The target was a DUF6894 domain-containing protein from Alphaproteobacteria.

Target sequence: MPRFYFDIHDGVWSRDDVGVECRNIEEACRHAKRTLPAMALDSIPRDGDRHTITVMVTNDDRRTVYAATLTFSGLLVDR

Starting minibinder sequence: GRVDVREVYRRPVKVEVEAYDADGRRLEAEIISQHARKDGDRYYVRFRIRVRDPDTGTSGQYFVRLDENNEIVIRSLTADAEEVRRVRIFEAN

Predicted structure:
């Protein structure tokens, strides 16, 4: 099975030097798409009104094959 | 023992992880990385762990947040991988 590496940035980089065996790139992309909202659910309620979380998916050839970013911007509306 | 999150923020502390499934069965777990963070005046450590089911060979990765009260939040990094139900993180001797 091909192996994919998931580097994640949420203020700091969490580099993946272990990787995850996936059946194909579509499965790797599903993992990445799941990771963003999961991290957002943990951090947004606790940690301010501006968040940017990035996942970069790299294959065994050290090529980035997928990248996604989730951005949250909140605004307290006061009269 | 109990992890002192503020001390981990100042310097690395060697910690160990245990992971369990919904039936209380022990899974193989290792810490890939840890990063102490500060949210206002509150400290926490975010661990990235790899978990492997020794019976099936299935593996996944998780972020585990440990706060100053030693409370744990677990977030799966892989789709379909909600196998880990409980995690313990404690200071190694």
């Amino acid at each position: 099975m091909p192996r994919f590496y998931f580097d994640i940035h949420d203020g700091v980089w969490s580099r993946d030097d272990v990787g995850v065996e996936c059946r194909n790139i579509e499965e790797a992309c599903r993992h990445a798409k799941r990771t963003l909202p999961a991290m957002a659910l943990d951090s947004i309620p606790r940690d301010g009104d501006r968040h940017t979380i990035t996942v970069m998916v790299t294959n065994d050839d050290r090529r980035t094959v997928y990248a996604a970013t989730l951005t949250f911007s909140g605004l307290l509306v006061d009269r | 023992g109990r992890v002192d999150v503020r001390e981990v923020y100042r310097r690395p502390v060697k910690v160990e992880v245990e992971a369990y499934d919904a039936d209380g069965r022990r899974l193989e777990a290792e810490i890939i990385s840890q990063h102490a963070r500060k949210d206002g005046d509150r400290y926490y450590v975010r661990f990235r762990i790899r978990v492997r089911d020794p019976d099936t060979g299935t593996s996944g990765q998780y972020f585990v947040r440990l706060d100053e009260n030693n409370e744990i939040v677990i977030r799966s990094l892989t789709a379909d991988a909600e196998e880990v139900r409980r995690v313990r993180i404690f200071e190694a001797n």

Every structure and every effect on binding described here is a computed prediction, best read as a reasonable guess and not a measurement.

## Variant 1: V73I and A79L

With V73I and A79L, predicted binding held steady against the starting design, which remained the parent, the design on which new edits were made. Binder Leu79 kept alanine's backbone hydrogen bond to target His31 and its packing against His31 and Arg34, while also reaching Arg30 on the same helix. Binder Ile73, like the valine before it, only grazed the target. The contacts did not explain why the extra packing brought no net gain.

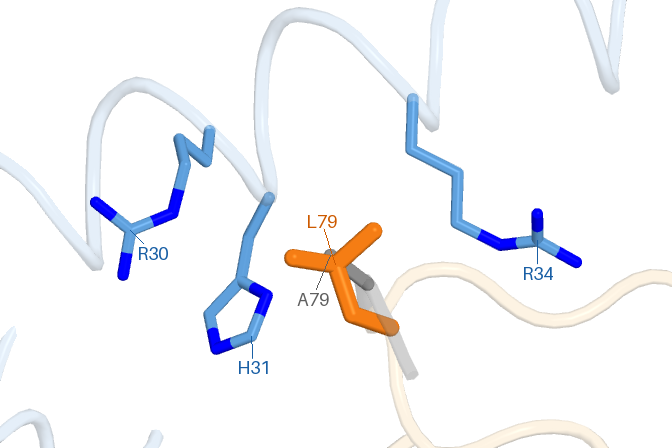
A79L beside target Arg30, His31 and Arg34, with the old side chain in gray, the new one in orange and target residues in blue. Dashes in these pictures mark polar contacts in a single prediction; only those that persist from model to model count as bonds in the text.

## Variant 2: R42Y and S76P

The variant carrying R42Y and S76P was expected to bind more tightly than the parent. Binder Arg42 had made no stable contact, whereas Tyr42 lay against target Arg46. An aromatic ring is a more natural neighbor for arginine than another positive charge, which may have helped. At binder position 76, a glancing contact moved from target Ala38 to Thr35.

Elsewhere, target Asp42 changed its salt-bridge partner from binder Arg46 to binder Arg75, and binder Ala79 lost its hydrogen bond to target His31. Neither edit could be credited alone, and both were carried forward.

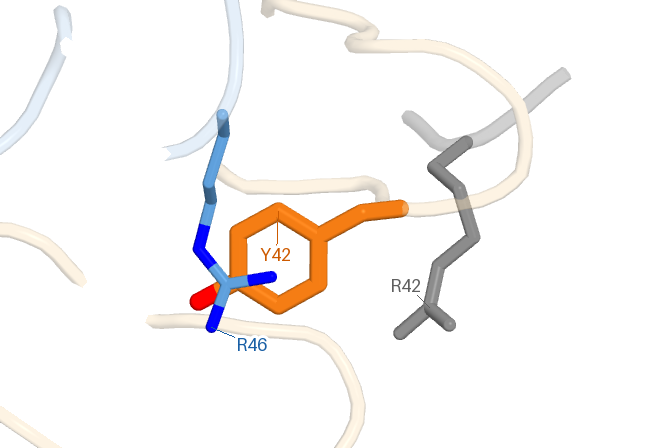
R42Y beside target Arg46.

## Variant 3: D39K and Y42K

For D39K with Y42K, the prediction was weaker binding. Binder Asp39 had sat near the like charge of target Asp47 while hydrogen bonding to its backbone, and Lys39 traded that arrangement for a salt bridge. Binder Lys42, however, lost the tyrosine's contact with target Arg46 and put a positive charge back in that area. The new salt bridge apparently did not make up for what was lost, and the parent was kept.

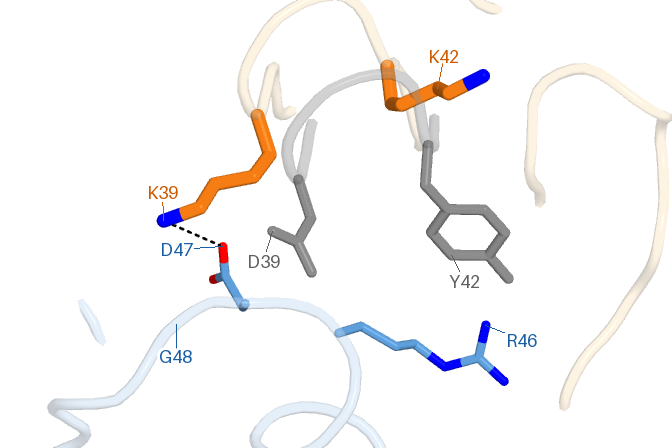
D39K and Y42K with target Arg46, Asp47 and Gly48.

## Variant 4: Q61R and T78D

In silico, affinity declined sharply with Q61R and T78D. In the parent, binder Gln61 hydrogen bonded to target Asp16 and touched Val20, while binder Thr78 nestled among target Phe6, Val20 and His31. The variant could not be placed reliably on the target, so its contacts were unknown. A charged aspartate may have been costly in that largely nonpolar spot, or arginine too long to replace the glutamine. Both edits were dropped.

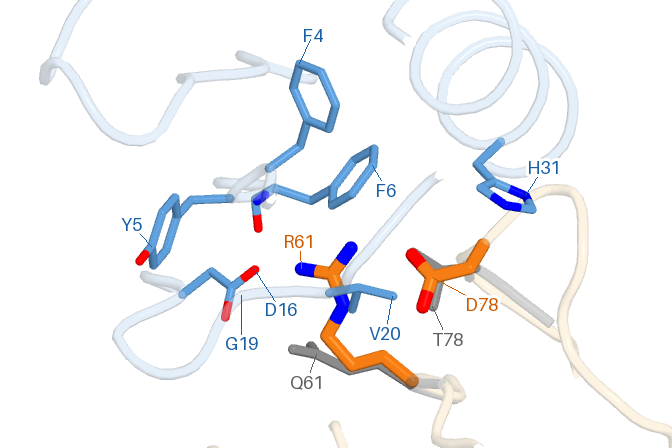
Q61R and T78D laid onto the parent's pose, with target Phe4, Tyr5, Phe6, Asp16, Gly19, Val20 and His31.

## Variant 5: R37A

R37A was tried alone, and modelled binding dropped. Binder Arg37 had donated a hydrogen bond to the backbone of target Asp10, and alanine made no lasting contact in its place. Because this was a single edit, the loss could be assigned to position 37, where a methyl group was probably too short to reach the target. The parent kept its arginine.

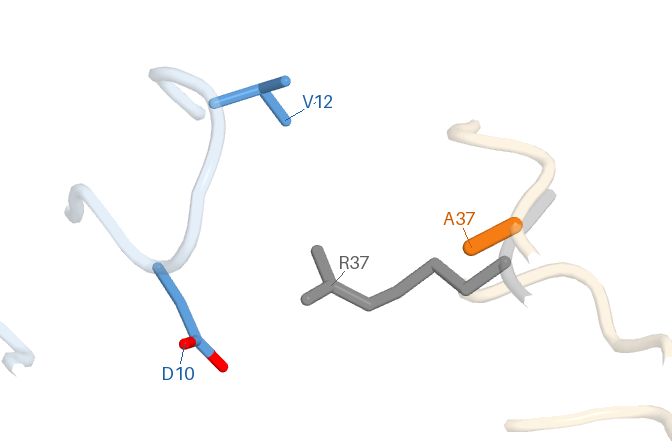
R37A near target Asp10 and Val12.

## Variant 6: Y42F and D80V

The Y42F and D80V variant was expected to bind about as tightly as the parent. Binder Phe42 rested against target Arg46 as tyrosine had, suggesting that the hydroxyl mattered little. Binder Asp80 had only brushed target Arg34, so little was given up when valine lost that contact. Neither edit was retained.

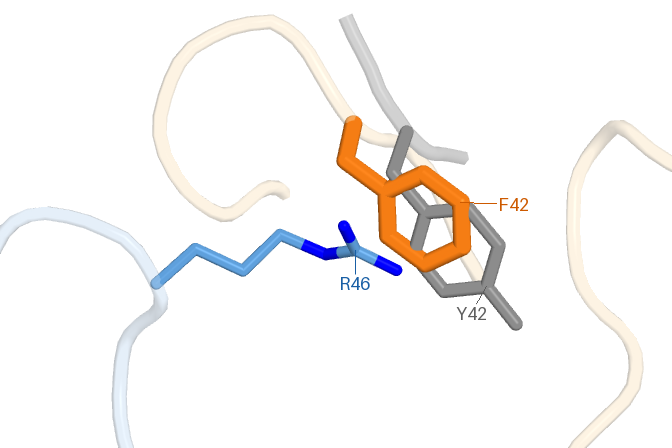
Y42F beside target Arg46.

## Variant 7: R48F and Q61L

For R48F with Q61L, the prediction was much weaker binding. Binder Arg48 had been the center of a polar network, with hydrogen bonds to the backbones of target Phe6 and Ser14 and to the Ser14 side chain, plus a salt bridge to Asp16. Binder Gln61 also bonded to that aspartate. Phenylalanine and leucine side chains can form none of these bonds, a likely reason that no dependable bound arrangement emerged. The parent stood.

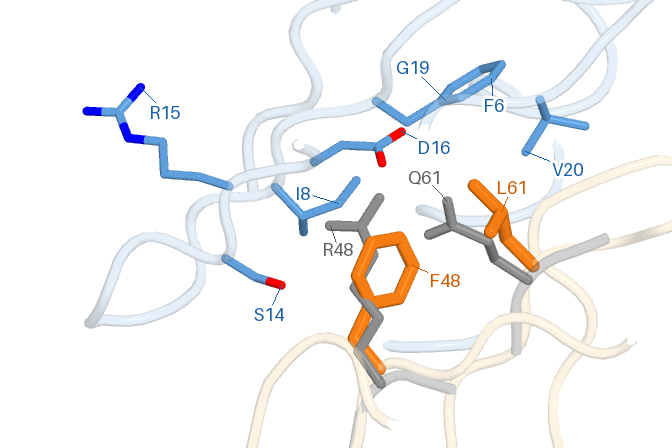
R48F and Q61L laid onto the parent's pose, with target Phe6, Ile8, Ser14, Arg15, Asp16, Gly19 and Val20.

## Variant 8: R46Q

Computed affinity declined with R46Q. The binder's Arg46 had formed a salt bridge with target Asp10 and leaned against Met39. The shorter, neutral glutamine lost the salt bridge and scarcely reached the methionine. Both charge and length therefore seemed useful here, and the edit was discarded.

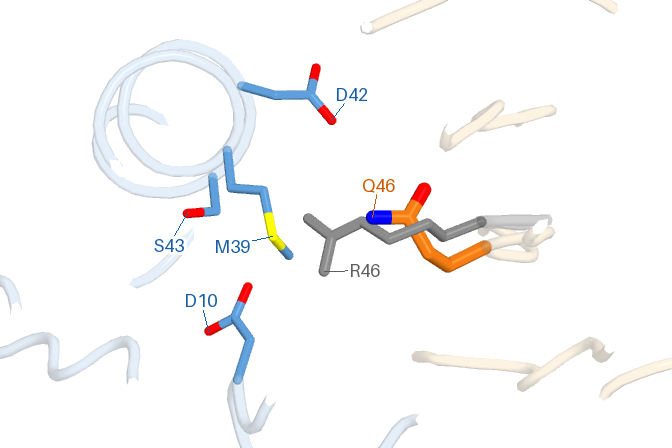
Binder edit R46Q with target Asp10, Met39, Asp42 and Ser43.

## Variant 9: R50H and S59E

When R50H and S59E were tried together, predicted binding rose. Binder His50 preserved the arginine's packing against target Val18. Binder Ser59 had hardly touched target Val20, but Glu59 packed against it, formed a salt bridge with target Arg3 and hydrogen bonded to the backbone of target Glu21.

These gains apparently outweighed the nearby negative charge of Glu21. The contacts pointed toward S59E, although no variant separated it from R50H. Both edits entered the new parent.

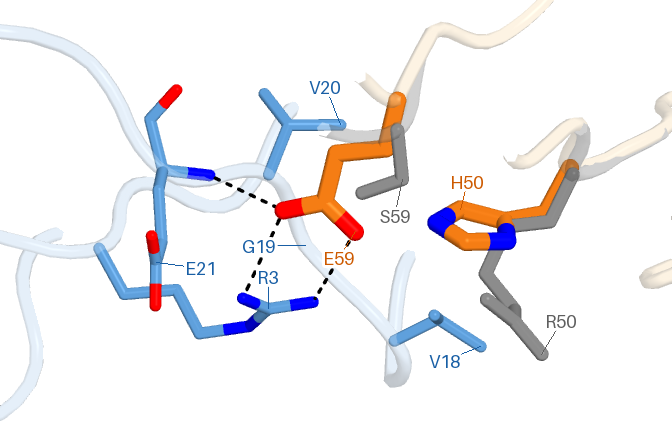
S59E and R50H with target Arg3, Val18, Gly19, Val20 and Glu21.

## Variant 10: R48M and Q61M

The R48M and Q61M variant was expected to bind far more weakly than the parent. Methionine is long and flexible, but it cannot reproduce the bonds from binder Arg48 to target Phe6, Ser14 and Asp16, or from binder Gln61 to that same aspartate. As in variant 7, the binder's placement became uncertain, suggesting that nonpolar bulk was no substitute for polar groups at this pair of positions. The edits were set aside.

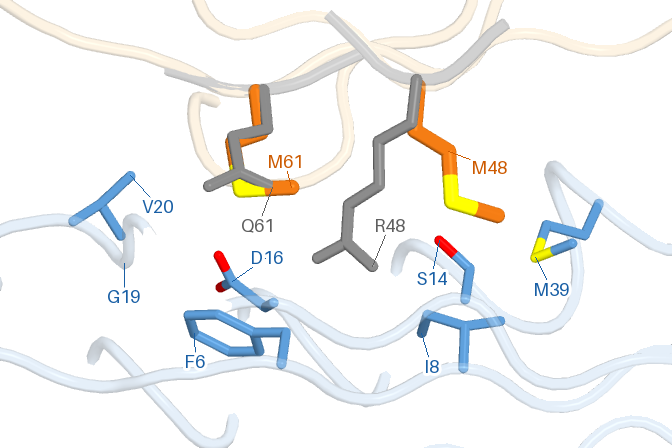
R48M and Q61M laid onto the parent's pose, with target Phe6, Ile8, Ser14, Asp16, Gly19, Val20 and Met39.

## Variant 11: R37K and T78L

For R37K with T78L, predicted binding was essentially unchanged. Binder Lys37 kept the hydrogen bond to the backbone of target Asp10 and formed a salt bridge with that residue, replacing the arginine's bridge to target Asp47. Binder Leu78 still sat against target Phe6, Val20 and His31, though without the threonine's backbone hydrogen bond to His31. Each replacement seemed to do most of the old residue's work, and the parent stayed as it was.

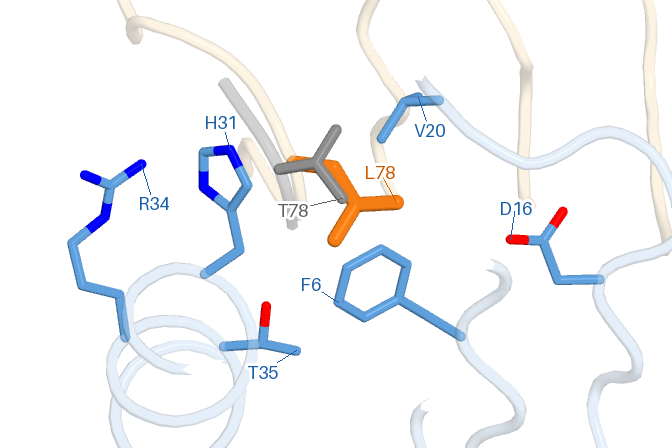
T78L among target Phe6, Asp16, Val20, His31, Arg34 and Thr35.

## Variant 12: R37M and L77Q

In silico, the R37M and L77Q variant's affinity was on par with the parent's. Binder Met37 gave up the polar bonds to target Asp10 and Asp47 but packed against target Arg46. At binder position 77, glutamine exchanged leucine's contact with target Ile8 for packing and a backbone hydrogen bond at Thr35.

Binder Arg48 also lost its salt bridge to target Asp16 while keeping its hydrogen bonds, so that bridge did not appear indispensable. Gains and losses may have balanced, and neither edit was kept.

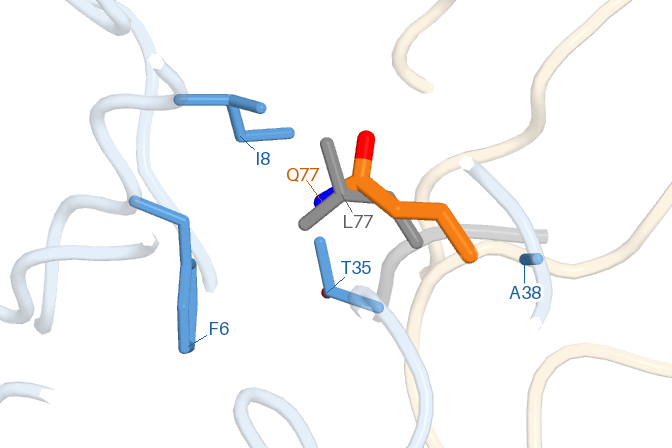
L77Q with target Phe6, Ile8, Thr35 and Ala38.

## Variant 13: Y42E

Y42E was tried next, and modelled binding held steady. Binder Glu42 replaced the ring's packing against target Arg46 with a salt bridge. Tyrosine, phenylalanine and glutamate had now fared similarly here, while designs with arginine or lysine had fared worse. Avoiding a positive charge may thus have mattered more than having a ring, although both comparisons with a basic residue included a second edit. Tyr42 stayed in the parent.

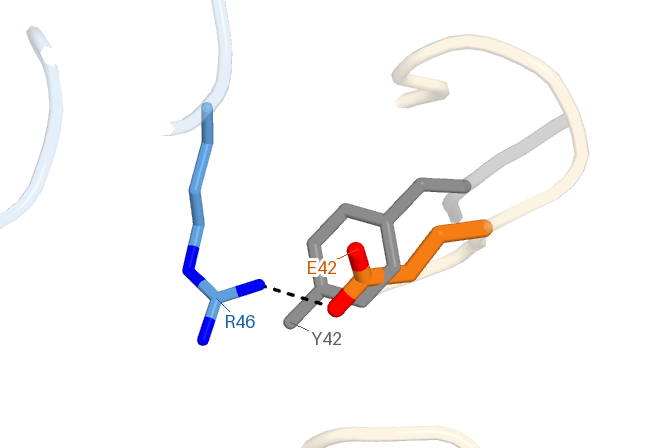
Y42E beside target Arg46.

## Variant 14: A79L

With A79L alone, the variant was expected to bind much more tightly, and it became the parent. Binder Ala79 had offered only a backbone hydrogen bond to target Arg34. Leu79 bonded through its backbone to target His31 and packed against Arg30, His31 and Arg34. Arginine stems and a histidine ring can provide a good surface for a nonpolar side chain, even on a charged helix.

Distant contacts shifted too: binder Glu30 met target Val18, binder Ser33 met target Ser14, and binder Tyr44 took over from Tyr42 against target Arg46. The same leucine had made the same local contacts in variant 1 without a benefit. Either V73I had masked its effect or the edits adopted since had changed its context, and the variants did not distinguish between these explanations.

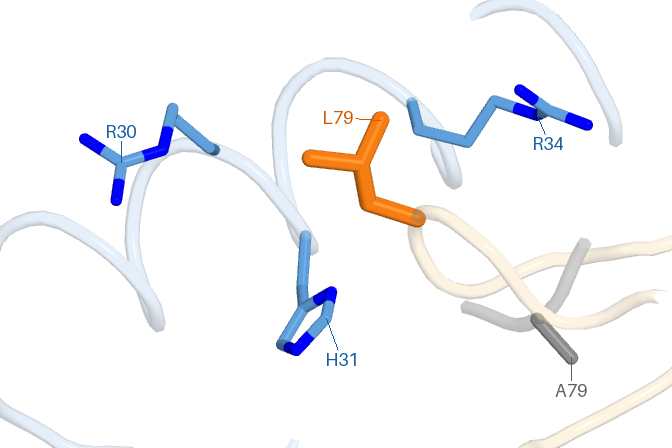
A79L with target Arg30, His31 and Arg34, the previous binder laid onto the new pose.

## Variant 15: R48L

For R48L, the prediction was a large loss of binding. Binder Leu48 made no persistent contact, whereas arginine had bonded to target Phe6, Ser14 and Asp16 and rested against Ile8. Earlier replacements of binder Arg48 had always come with an edit at Gln61. This one showed that replacing the arginine was damaging by itself, most likely because its polar network went with it. The edit was rejected.

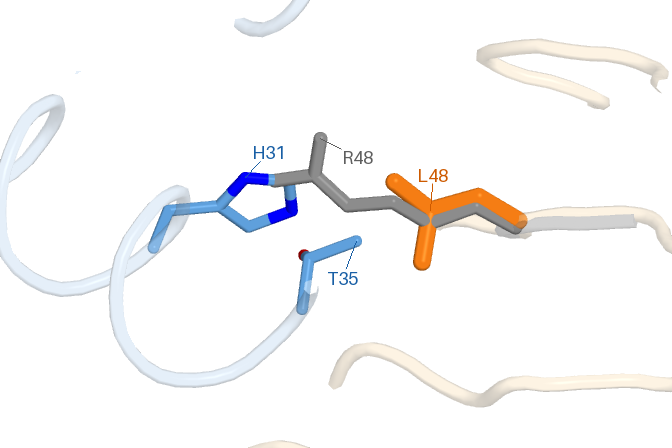
R48L with target His31 and Thr35, the parent laid onto the variant's pose.

## Variant 16: R37G and L79F

Computed affinity fell steeply with R37G and L79F. Binder Gly37 lost the arginine's bonds to target Asp10 and Asp47, and glycine can also destabilize a strand. Binder Phe79 touched only target Arg34, giving up leucine's contacts with Arg30 and His31, perhaps because the rigid ring fitted the helix less well. Since shortening residue 37 had already hurt in variant 5, the loss could not be pinned on phenylalanine. Neither edit was carried forward.

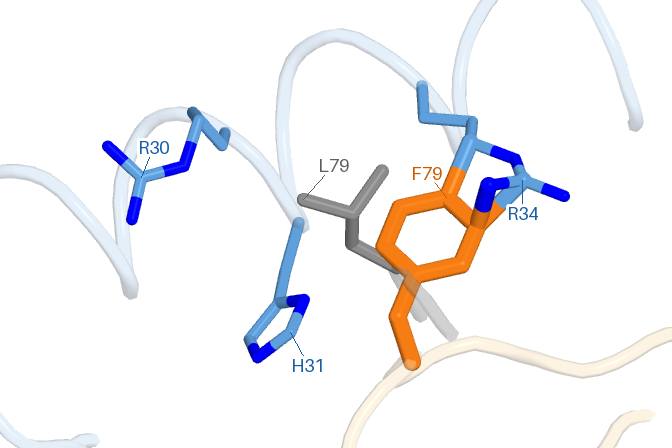
L79F beside target Arg30, His31 and Arg34.

## Variant 17: T78Q

When T78Q was tried, predicted binding dropped. Binder Thr78 and Gln78 both packed against target His31, so the local contacts did not explain the result. Farther away, binder Glu30 and Ser33 lost the packing they had gained in variant 14, hinting that the binder had shifted on the target. The parent was retained.

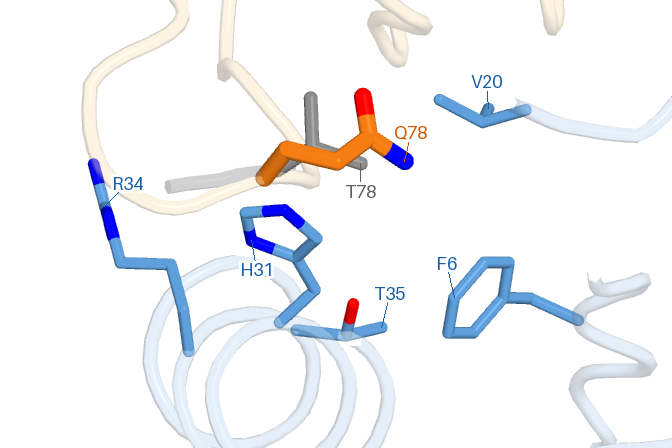
T78Q among target Phe6, Val20, His31, Arg34 and Thr35.

## The resulting design

The best design overall was variant 14, which carried R42Y, R50H, S59E, S76P and A79L. It was predicted to bind far better than the starting design, and its interface was modelled with confidence.

Final sequence: GRVDVREVYRRPVKVEVEAYDADGRRLEAEIISQHARKDGDYYYVRFRIHVRDPDTGTEGQYFVRLDENNEIVIRPLTLDAEEVRRVRIFEAN

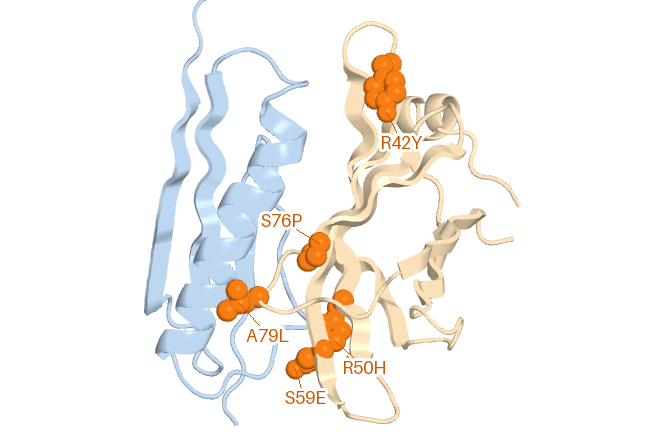
The whole final complex, with the target in pale blue, the binder in pale orange and side chains that differ from the start as orange spheres.

## What the predictions favored

The clearest preference was for arginine at binder position 48, bonding to target Phe6, Ser14 and Asp16. Binder Gln61 shared that aspartate, though it was never edited alone. Near target Asp10, the predictions favored arginine at binder position 46 and a long side chain at 37, where arginine served and lysine or methionine was tolerated alongside a second edit.

Against the target's helix, they favored leucine at binder position 79, at least in the later background, supported by Leu77 and by threonine or perhaps leucine at 78. Binder Glu59, facing target Arg3, was favored together with His50. Binder position 42 accepted an aromatic or acidic residue, with Tyr42 having arrived together with Pro76.

The changes to avoid were nonpolar replacements for binder Arg48, very small residues at 37 and glutamine at 46 or 78. Paired edits also cast suspicion on a positive charge at 42, aspartate at 78, phenylalanine at 79 and the replacement of Gln61. Overall, the predictions favored a binder that met the target's acidic loops and exposed backbone with long, polar side chains and covered the face of its helix with aliphatic ones.